# Nanobody substitutions against a DUF488 family protein

The target is a DUF488 family protein from Nostocales.

Target sequence: MNNHKDLIKNNTQLTLFTIGHSNNSINKFIELLKANKVLCIVDVRSSPYSKYNQSFTKENLSSELLQHGIEYIWMGDTLGGRRDELENSRGFRQDDKYDSDQKYNTGILELMSVAFSKTTAIMCSEEDPRDCHRHKIIANTLLRNLPKDYKINNVRITHIRASGKLEDASLVQIYFQLSLFG

Starting nanobody, numbered sequentially along the chain: QVQLQESGGGLVQAGGSLRVSCAASGRTYSILQMAWFRQAPGKEREFLAAMNLFNFPDYGDSVRGRFTISRDYAKNSVDLQLDGLRPEDTAVYYCAASTNVDRPRRPEDYAYWGQGTQVTVSS

Predicted structure:
């Protein structure tokens, strides 16, 4: 039997979880990830350190995740940042916005690459996705603003709540300013 | 910090088939396109095929219809199936990776390279 490429349709479905650590214990956090078979955490915090919950400082978190077979990748240098500061600053040039958008777009592509290879959750500090600007911005990019030539047929983003409840990202109200430009 | 390692080269009779494979390691999520090139003695590196992040193949004119590229995201690998081989296909086959999603065909557009695997086609 010859396998023709026309029997294998595109692999452009994208599935992704989101999760926030808030004041959860590291054990609770890992239980939530295991319940959803998450194999990789992408940390989108621009500053991956927590004074108030040192278990979630990058080095500690990465070590704990590894002990449970979960990969850790920090993408705060591309997917993180203080876009509010850039938008509110007088005198920022068009070049600064262009470079920031290119970094962000590269981060989105790298996130998609991880998510195509294994079950992935993006992580920030806030437990409620409505309180996390990074979750809102990234979710809106993936759900509504991908270039059409990427031909992503289906995007599903699921928020993992501290209770274990799963929420569809399309039910989360999204407020952002940068997506209006692209 | 991406490393590429080719395998699967060797000696094959004309008309035969061979599969070359390329495994990526390191920061593999930064690889947005993987490609195969070849270089015969005395010639420039020739683009053969590429596969982008979204599973769209791009084939060079000389190999269209004979070679098939595939990418396995879980294994971080790219394979090139070589069918209908001729003595003129004798070359070192190189795997390359780009951090750009643009569809580059020039060797200078690729940041990472493997060491190459020899394919020799006898008559």
């Amino acid at each position: 039997m010859n396998n023709h490429k026309d029997l294998i349709k595109n692999n452009t479905q994208l599935t992704l979880f989101t999760i926030g650590h808030s004041n959860n214990s590291i054990n609770k956090f890992i239980e939530l990830l295991k319940a959803n078979k998450v194999l990789c955490i992408v940390d989108v915090r621009s500053s991956p350190y927590s004074k108030y919950n040192q278990s979630f400082t990058k080095e500690n978190l990465s070590s704990e995740l590894l002990q449970h077979g979960i990969e850790y990748i920090w993408m705060g240098d591309t997917l993180g940042g203080r876009r509010d500061e850039l938008e509110n600053s007088r005198g920022f040039r068009q070049d600064d916005k262009y470079d920031s958008d290119q970094k962000y777009n590269t981060g989105i592509l790298e996130l998609m690459s991880v998510a195509f290879s294994k079950t992935t959750a993006i992580m920030c500090s806030e437990e409620d996705p409505r309180d996390c600007h990074r979750h809102k911005i990234i979710a809106n990019t993936l759900l509504r603003n991908l270039p059409k030539d990427y031909k992503i047929n289906n995007v599903r983003i699921t928020h993992i709540r501290a209770s274990g409840k799963l929420e569809d990202a399309s039910l989360v109200q999204i407020y952002f300013q940068l997506s209006l430009f692209g | 910090q991406v490393q590429l390692q080719e395998s699967g080269g060797g000696l094959v009779q004309a008309g035969g088939s061979l599969r070359v494979s390329c495994a990526a390691s390191g920061r593999t999520y930064s690889i947005l396109q993987m490609a195969w090139f070849r270089q015969a003695p005395g010639k420039e590196r020739e683009f053969l095929a590429a596969m982008n992040l979204f599973n769209f193949p791009d084939y060079g004119d000389s190999v269209r219809g004979r070679f098939t590229i595939s990418r396995d995201y879980a294994k971080n690998s790219v394979d090139l199936q070589l069918d209908g081989l001729r003595p003129e296909d004798t070359a070192v086959y190189y795997c390359a990776a780009s951090t750009n999603v643009d569809r580059p065909r020039r060797p200078e557009d690729y940041a990472y390279w493997g060491q190459g695997t020899q394919v020799t086609v006898s008559s």

All structures and binding effects described here are computed, not measured.

## Leu53Arg

What happens when arginine replaces the binder's CDR2 Leu53?

Prediction: Leu53Arg strongly destabilizes the complex. Leucine rests against the target's helical Leu109, Ser113 and Phe116, whereas the variant has no reliable pose. A long, charged side chain probably suits this largely nonpolar patch poorly. The starting design remains the incumbent, the best so far.

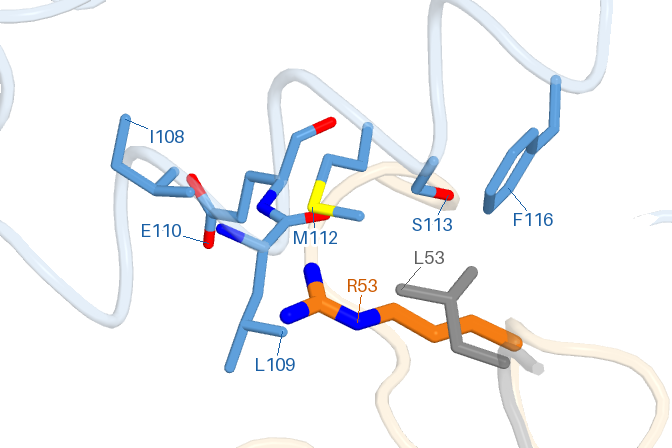
Leu53Arg overlaid on the earlier pose near target Leu109, Ser113 and Phe116, with the old side chain gray, the new orange and target residues blue. Each close-up shows one of several predicted models, with close polar atoms joined by dashes; the text follows the consensus of the predictions, so the two can differ.

## Arg27Gly

How does glycine fare at CDR1 position 27?

Prediction: Arg27Gly is strongly destabilizing and is dropped. Arginine only grazes target Glu110, yet the variant cannot be placed confidently. Lost charge attraction or a floppier loop might be responsible.

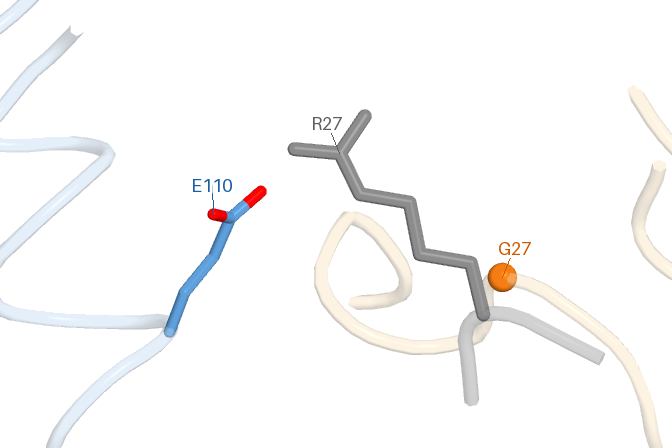
Arg27Gly overlaid on the earlier pose near target Glu110.

## Ser30Thr

What does an extra methyl group do at CDR1 Ser30?

Prediction: Ser30Thr stabilizes the complex and becomes the incumbent. Both residues merely brush target Glu110, but binder Phe56 gains contact with target Tyr150. Branched threonine may help indirectly by adjusting the loops.

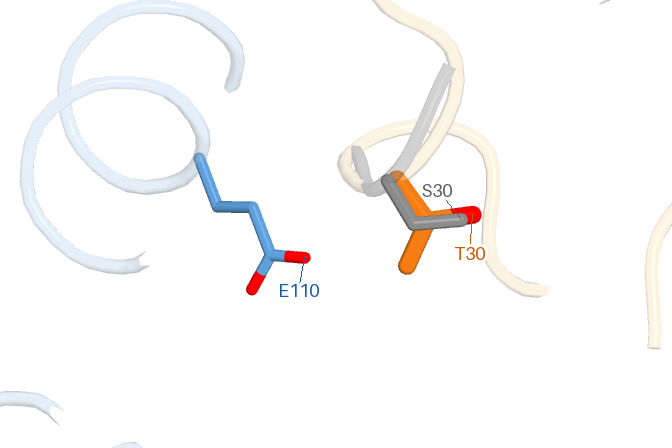
Ser30Thr beside target Glu110.

## Leu53Phe

How does an aromatic ring compare with CDR2 Leu53?

Prediction: Leu53Phe greatly destabilizes the complex and is discarded. The incumbent's leucine contacts target Leu109, Ser113 and Phe116 and makes a backbone hydrogen bond to Asn11. Phenylalanine yields no dependable pose, suggesting that shape matters alongside hydrophobicity.

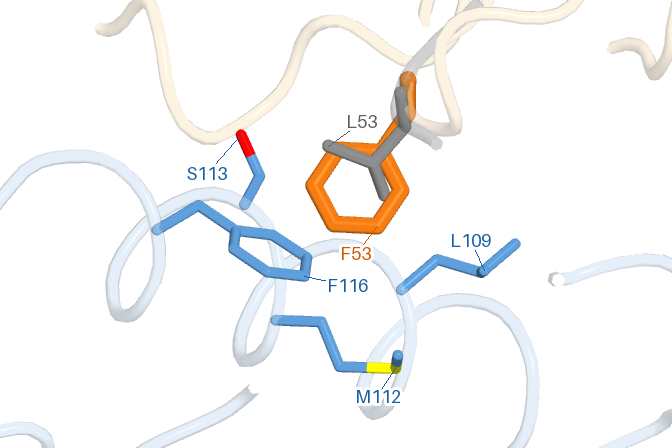
Leu53Phe with target Leu109, Met112, Ser113 and Phe116.

## Leu32Asp

What follows from placing aspartate at CDR1 position 32?

Prediction: The complex is strongly destabilized, so Leu32 stays. Leucine lies against target Leu109; with aspartate, the binder adopts a different pose in which this residue skims target Leu178 and Leu180. Burying a charge against Leu109 is probably costly.

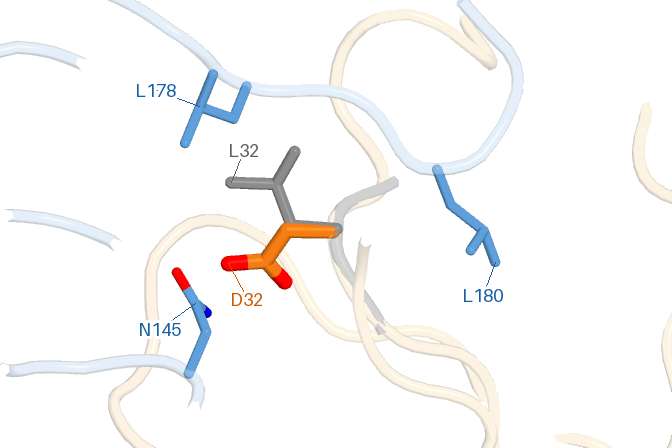
Leu32Asp near target Leu178 and Leu180, with the old binder overlaid on the new pose.

## Leu32Lys

And what about a positive charge at position 32?

Prediction: Leu32Lys also destabilizes the complex severely and is set aside. No credible pose replaces the one pairing leucine with target Leu109. With both charges disfavored, this spot appears to need a nonpolar side chain.

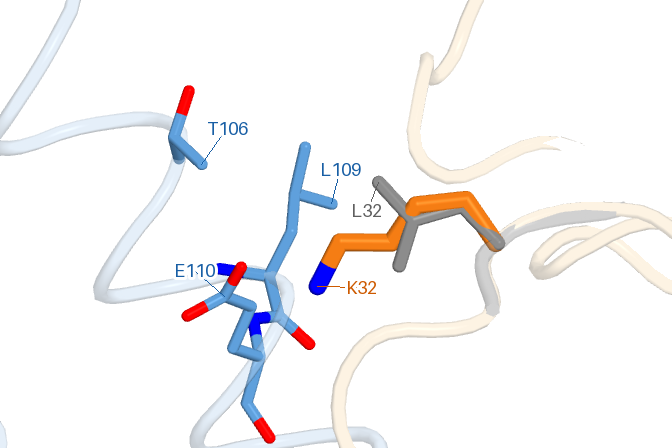
Leu32Lys overlaid on the earlier pose near target Thr106, Leu109 and Glu110.

## Asn55Leu

What is the effect of making CDR2 Asn55 nonpolar?

Prediction: Asn55Leu is strongly destabilizing and is not kept. Asparagine lightly touches target Asn11, while leucine settles against Asp149 and Tyr150 in a shifted pose. Binder Phe54 gains a backbone-to-backbone hydrogen bond with target Lys151. However, binder Tyr29 loses its hydrogen bond to Ser113, Leu53 leaves Leu109, and Phe56 leaves Tyr150. The new contacts apparently cannot offset this disruption.

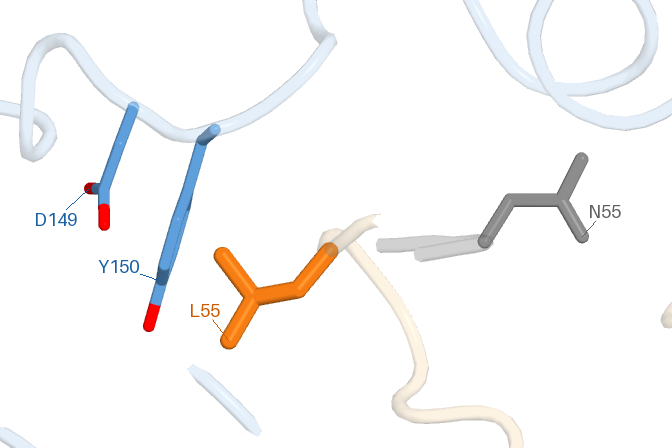
Asn55Leu near target Asp149 and Tyr150, with the old binder overlaid on the new pose.

## Leu53Asn

How does asparagine, similar in size, perform in place of CDR2 Leu53?

Prediction: Leu53Asn brings a large destabilization, so leucine stays. No convincing pose remains to preserve the contacts with target Leu109, Ser113, Phe116 and Asn11. Together, arginine, phenylalanine and asparagine suggest that this site needs both leucine's shape and its nonpolar character.

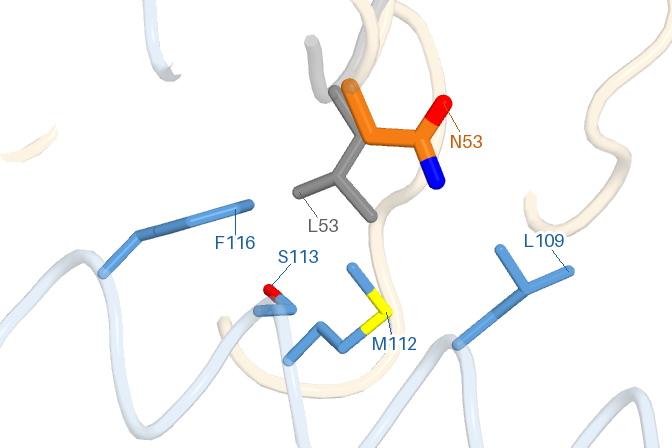
Leu53Asn overlaid on the earlier pose near target Leu109, Ser113 and Phe116.

## Phe56Ile

What happens when isoleucine replaces the ring of CDR2 Phe56?

Prediction: Phe56Ile stabilizes the complex and joins Ser30Thr in the incumbent. Phenylalanine contacts target Tyr150 and Lys151, while isoleucine retains only Lys151. The smaller residue may fit better along lysine's hydrocarbon stem, and the Tyr150 contact seems dispensable here.

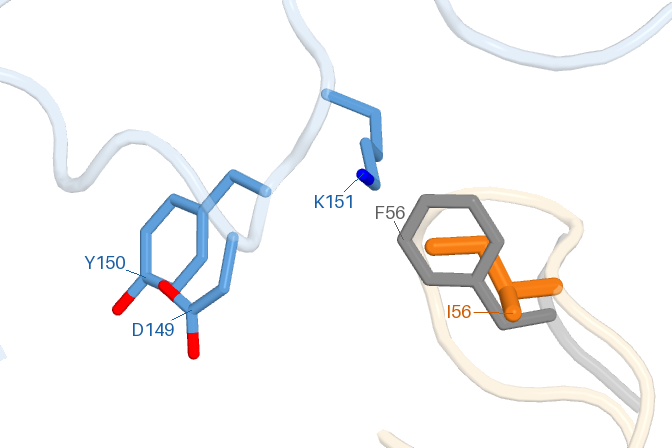
Phe56Ile with target Asp149, Tyr150 and Lys151.

## Tyr29Asp

How does the complex respond to aspartate at CDR1 position 29?

Prediction: Tyr29Asp destabilizes it greatly and is dropped. Tyrosine spans target Ile73, Met75, Glu110 and Val114, with a backbone hydrogen bond to Ser113. The variant has no trustworthy pose. Aspartate is probably too small to cover this surface and may also repel Glu110.

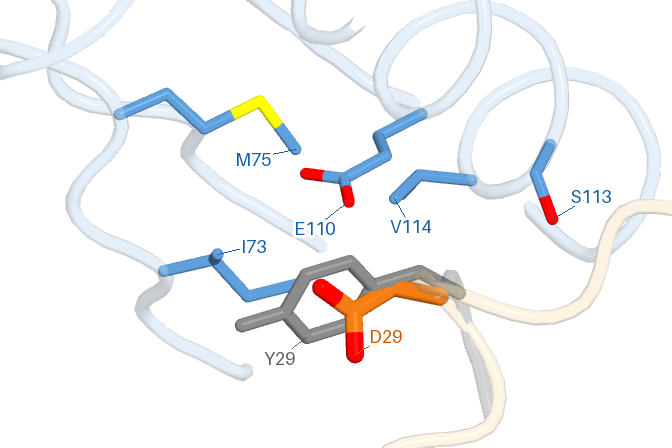
Tyr29Asp overlaid on the earlier pose near target Ile73, Met75, Glu110 and Val114.

## Gln33Ala

What does trimming CDR1 Gln33 to alanine do?

Prediction: Gln33Ala stabilizes the complex and is carried forward. Neither residue contacts the target consistently. Elsewhere, binder Leu53 loses its backbone hydrogen bond to target Asn11, and binder Asn55 loses both a hydrogen bond to the Lys9 backbone and contact with Asn10. These losses do not explain the gain, but suggest that the target's N-terminal segment is dispensable.

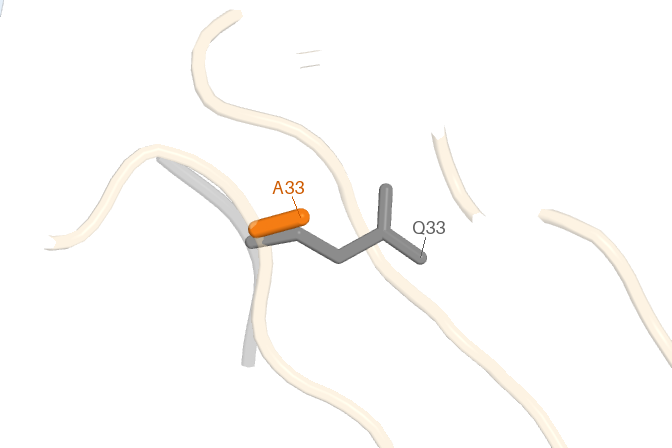
Gln33Ala, with no target residue close enough to draw.

## Asn100Lys

What comes of introducing lysine at CDR3 position 100?

Prediction: The substitution destabilizes the complex, so Asn100 stays. Neither side chain has a lasting target contact, leaving the result unexplained.

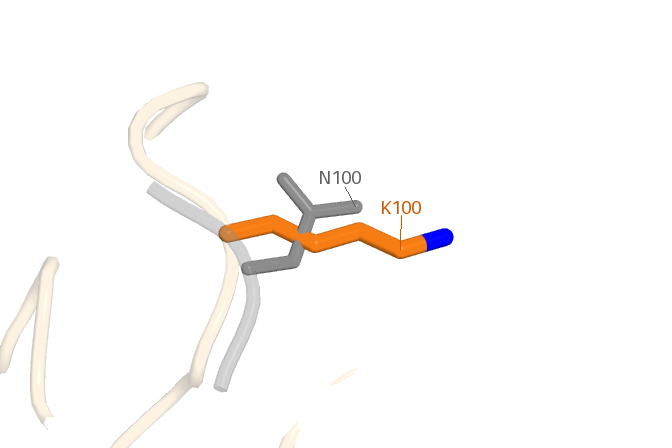
Asn100Lys, with no target residue close enough to draw.

## Val101Tyr

How does tyrosine compare with the smaller CDR3 Val101?

Prediction: Val101Tyr leaves stability essentially unchanged, and the incumbent stands. Tyrosine keeps valine's contact with target Leu109 and also reaches Tyr150, but the pose shifts. That adjustment may cancel any benefit from the added contact.

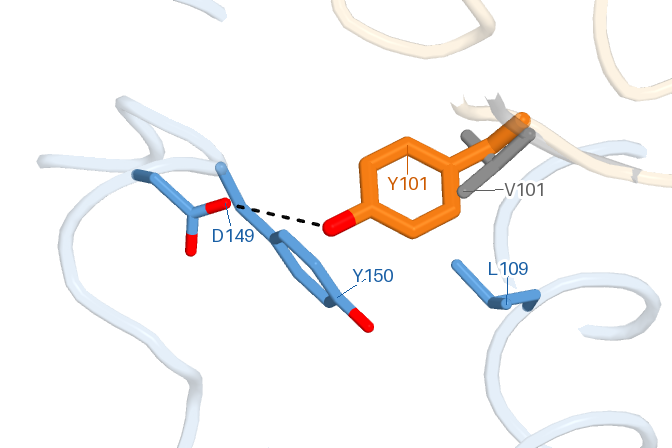
Val101Tyr with target Leu109, Asp149 and Tyr150.

## Thr28Ile

What happens when isoleucine replaces CDR1 Thr28?

Prediction: Thr28Ile strongly destabilizes the complex and is discarded. Threonine only grazes target Ser113, yet the variant lacks a reliable pose. So faint a contact cannot explain this, although threonine's hydroxyl might support the loop's shape.

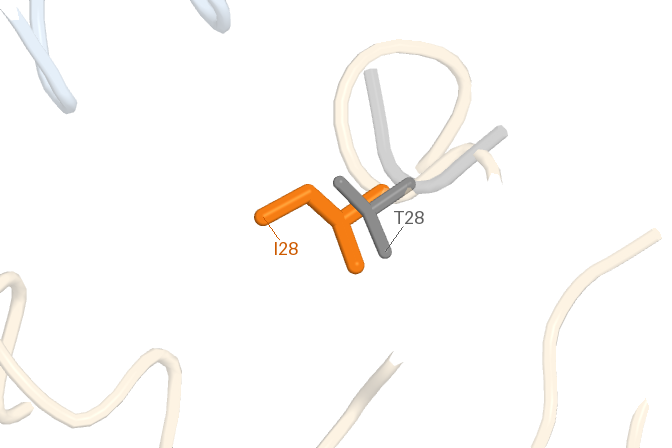
Thr28Ile, with no target residue close enough to draw.

## Tyr29Leu

How does leucine fare in place of CDR1 Tyr29?

Prediction: The complex is severely destabilized, so tyrosine stays. Its contacts with target Ile73, Met75, Glu110, Ser113 and Val114 give way to an uncertain pose. Since both leucine and aspartate are disfavored, the broad aromatic side chain probably matters more than hydrophobicity alone.

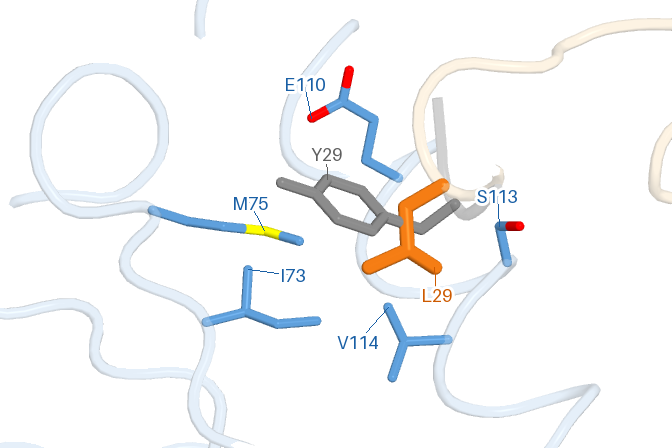
Tyr29Leu overlaid on the earlier pose near target Ile73, Met75, Glu110 and Val114.

## Pro57Ala

What is the effect of exchanging CDR2 Pro57 for alanine?

Prediction: Pro57Ala is about neutral for stability, and the incumbent keeps proline. Neither residue holds a steady target contact, and proline's backbone constraint seems unnecessary here.

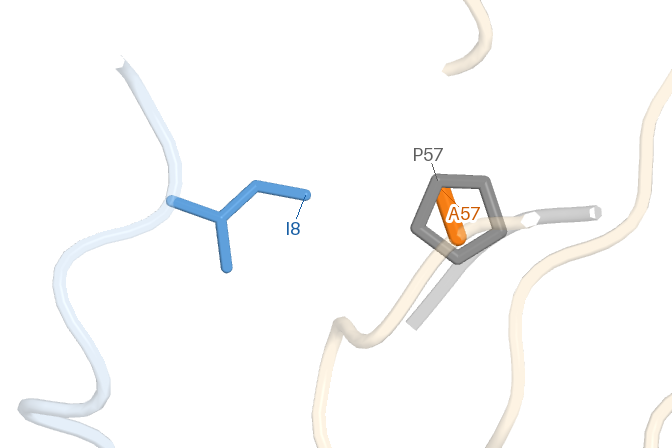
Pro57Ala near target Ile8.

## The resulting design

The best design is Ser30Thr/Gln33Ala/Phe56Ile. These substitutions together are predicted to stabilize the complex greatly relative to the start, with a confidently modelled interface.

Final sequence: QVQLQESGGGLVQAGGSLRVSCAASGRTYTILAMAWFRQAPGKEREFLAAMNLFNIPDYGDSVRGRFTISRDYAKNSVDLQLDGLRPEDTAVYYCAASTNVDRPRRPEDYAYWGQGTQVTVSS

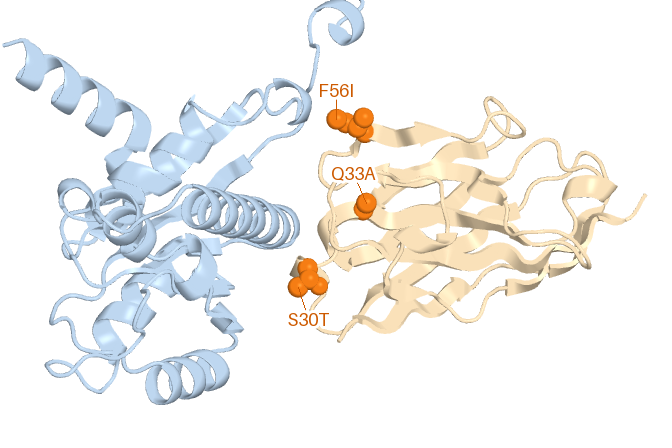
The final complex, with the target pale blue, the binder pale orange and the substituted side chains as orange spheres.

## What this target wants

The predictions favor nonpolar coverage of the target's helical surface from Leu109 to Phe116. At binder position 29 they favor tyrosine, bridging target Ile73 and Met75 to Glu110 and Val114. They favor leucine at 32, against Leu109, and at 53, against Leu109, Ser113 and Phe116.

Binder Phe54 covers target Leu109, Met112, Phe116, Tyr150 and Ile152, while the binder's framework Tyr73 meets Phe116; neither is tested by substitution. Position 56 does better with isoleucine than phenylalanine beside target Lys151, and 101 accepts valine or tyrosine against Leu109.

Around this core, the predictions favor Thr30 and Ala33 and retaining the binder's Arg27, Thr28, Asn55 and Asn100. They argue against charges at 32 or 53, an aromatic or polar replacement for Leu53, a smaller residue at 29, and extra contacts that pull the binder off the helix.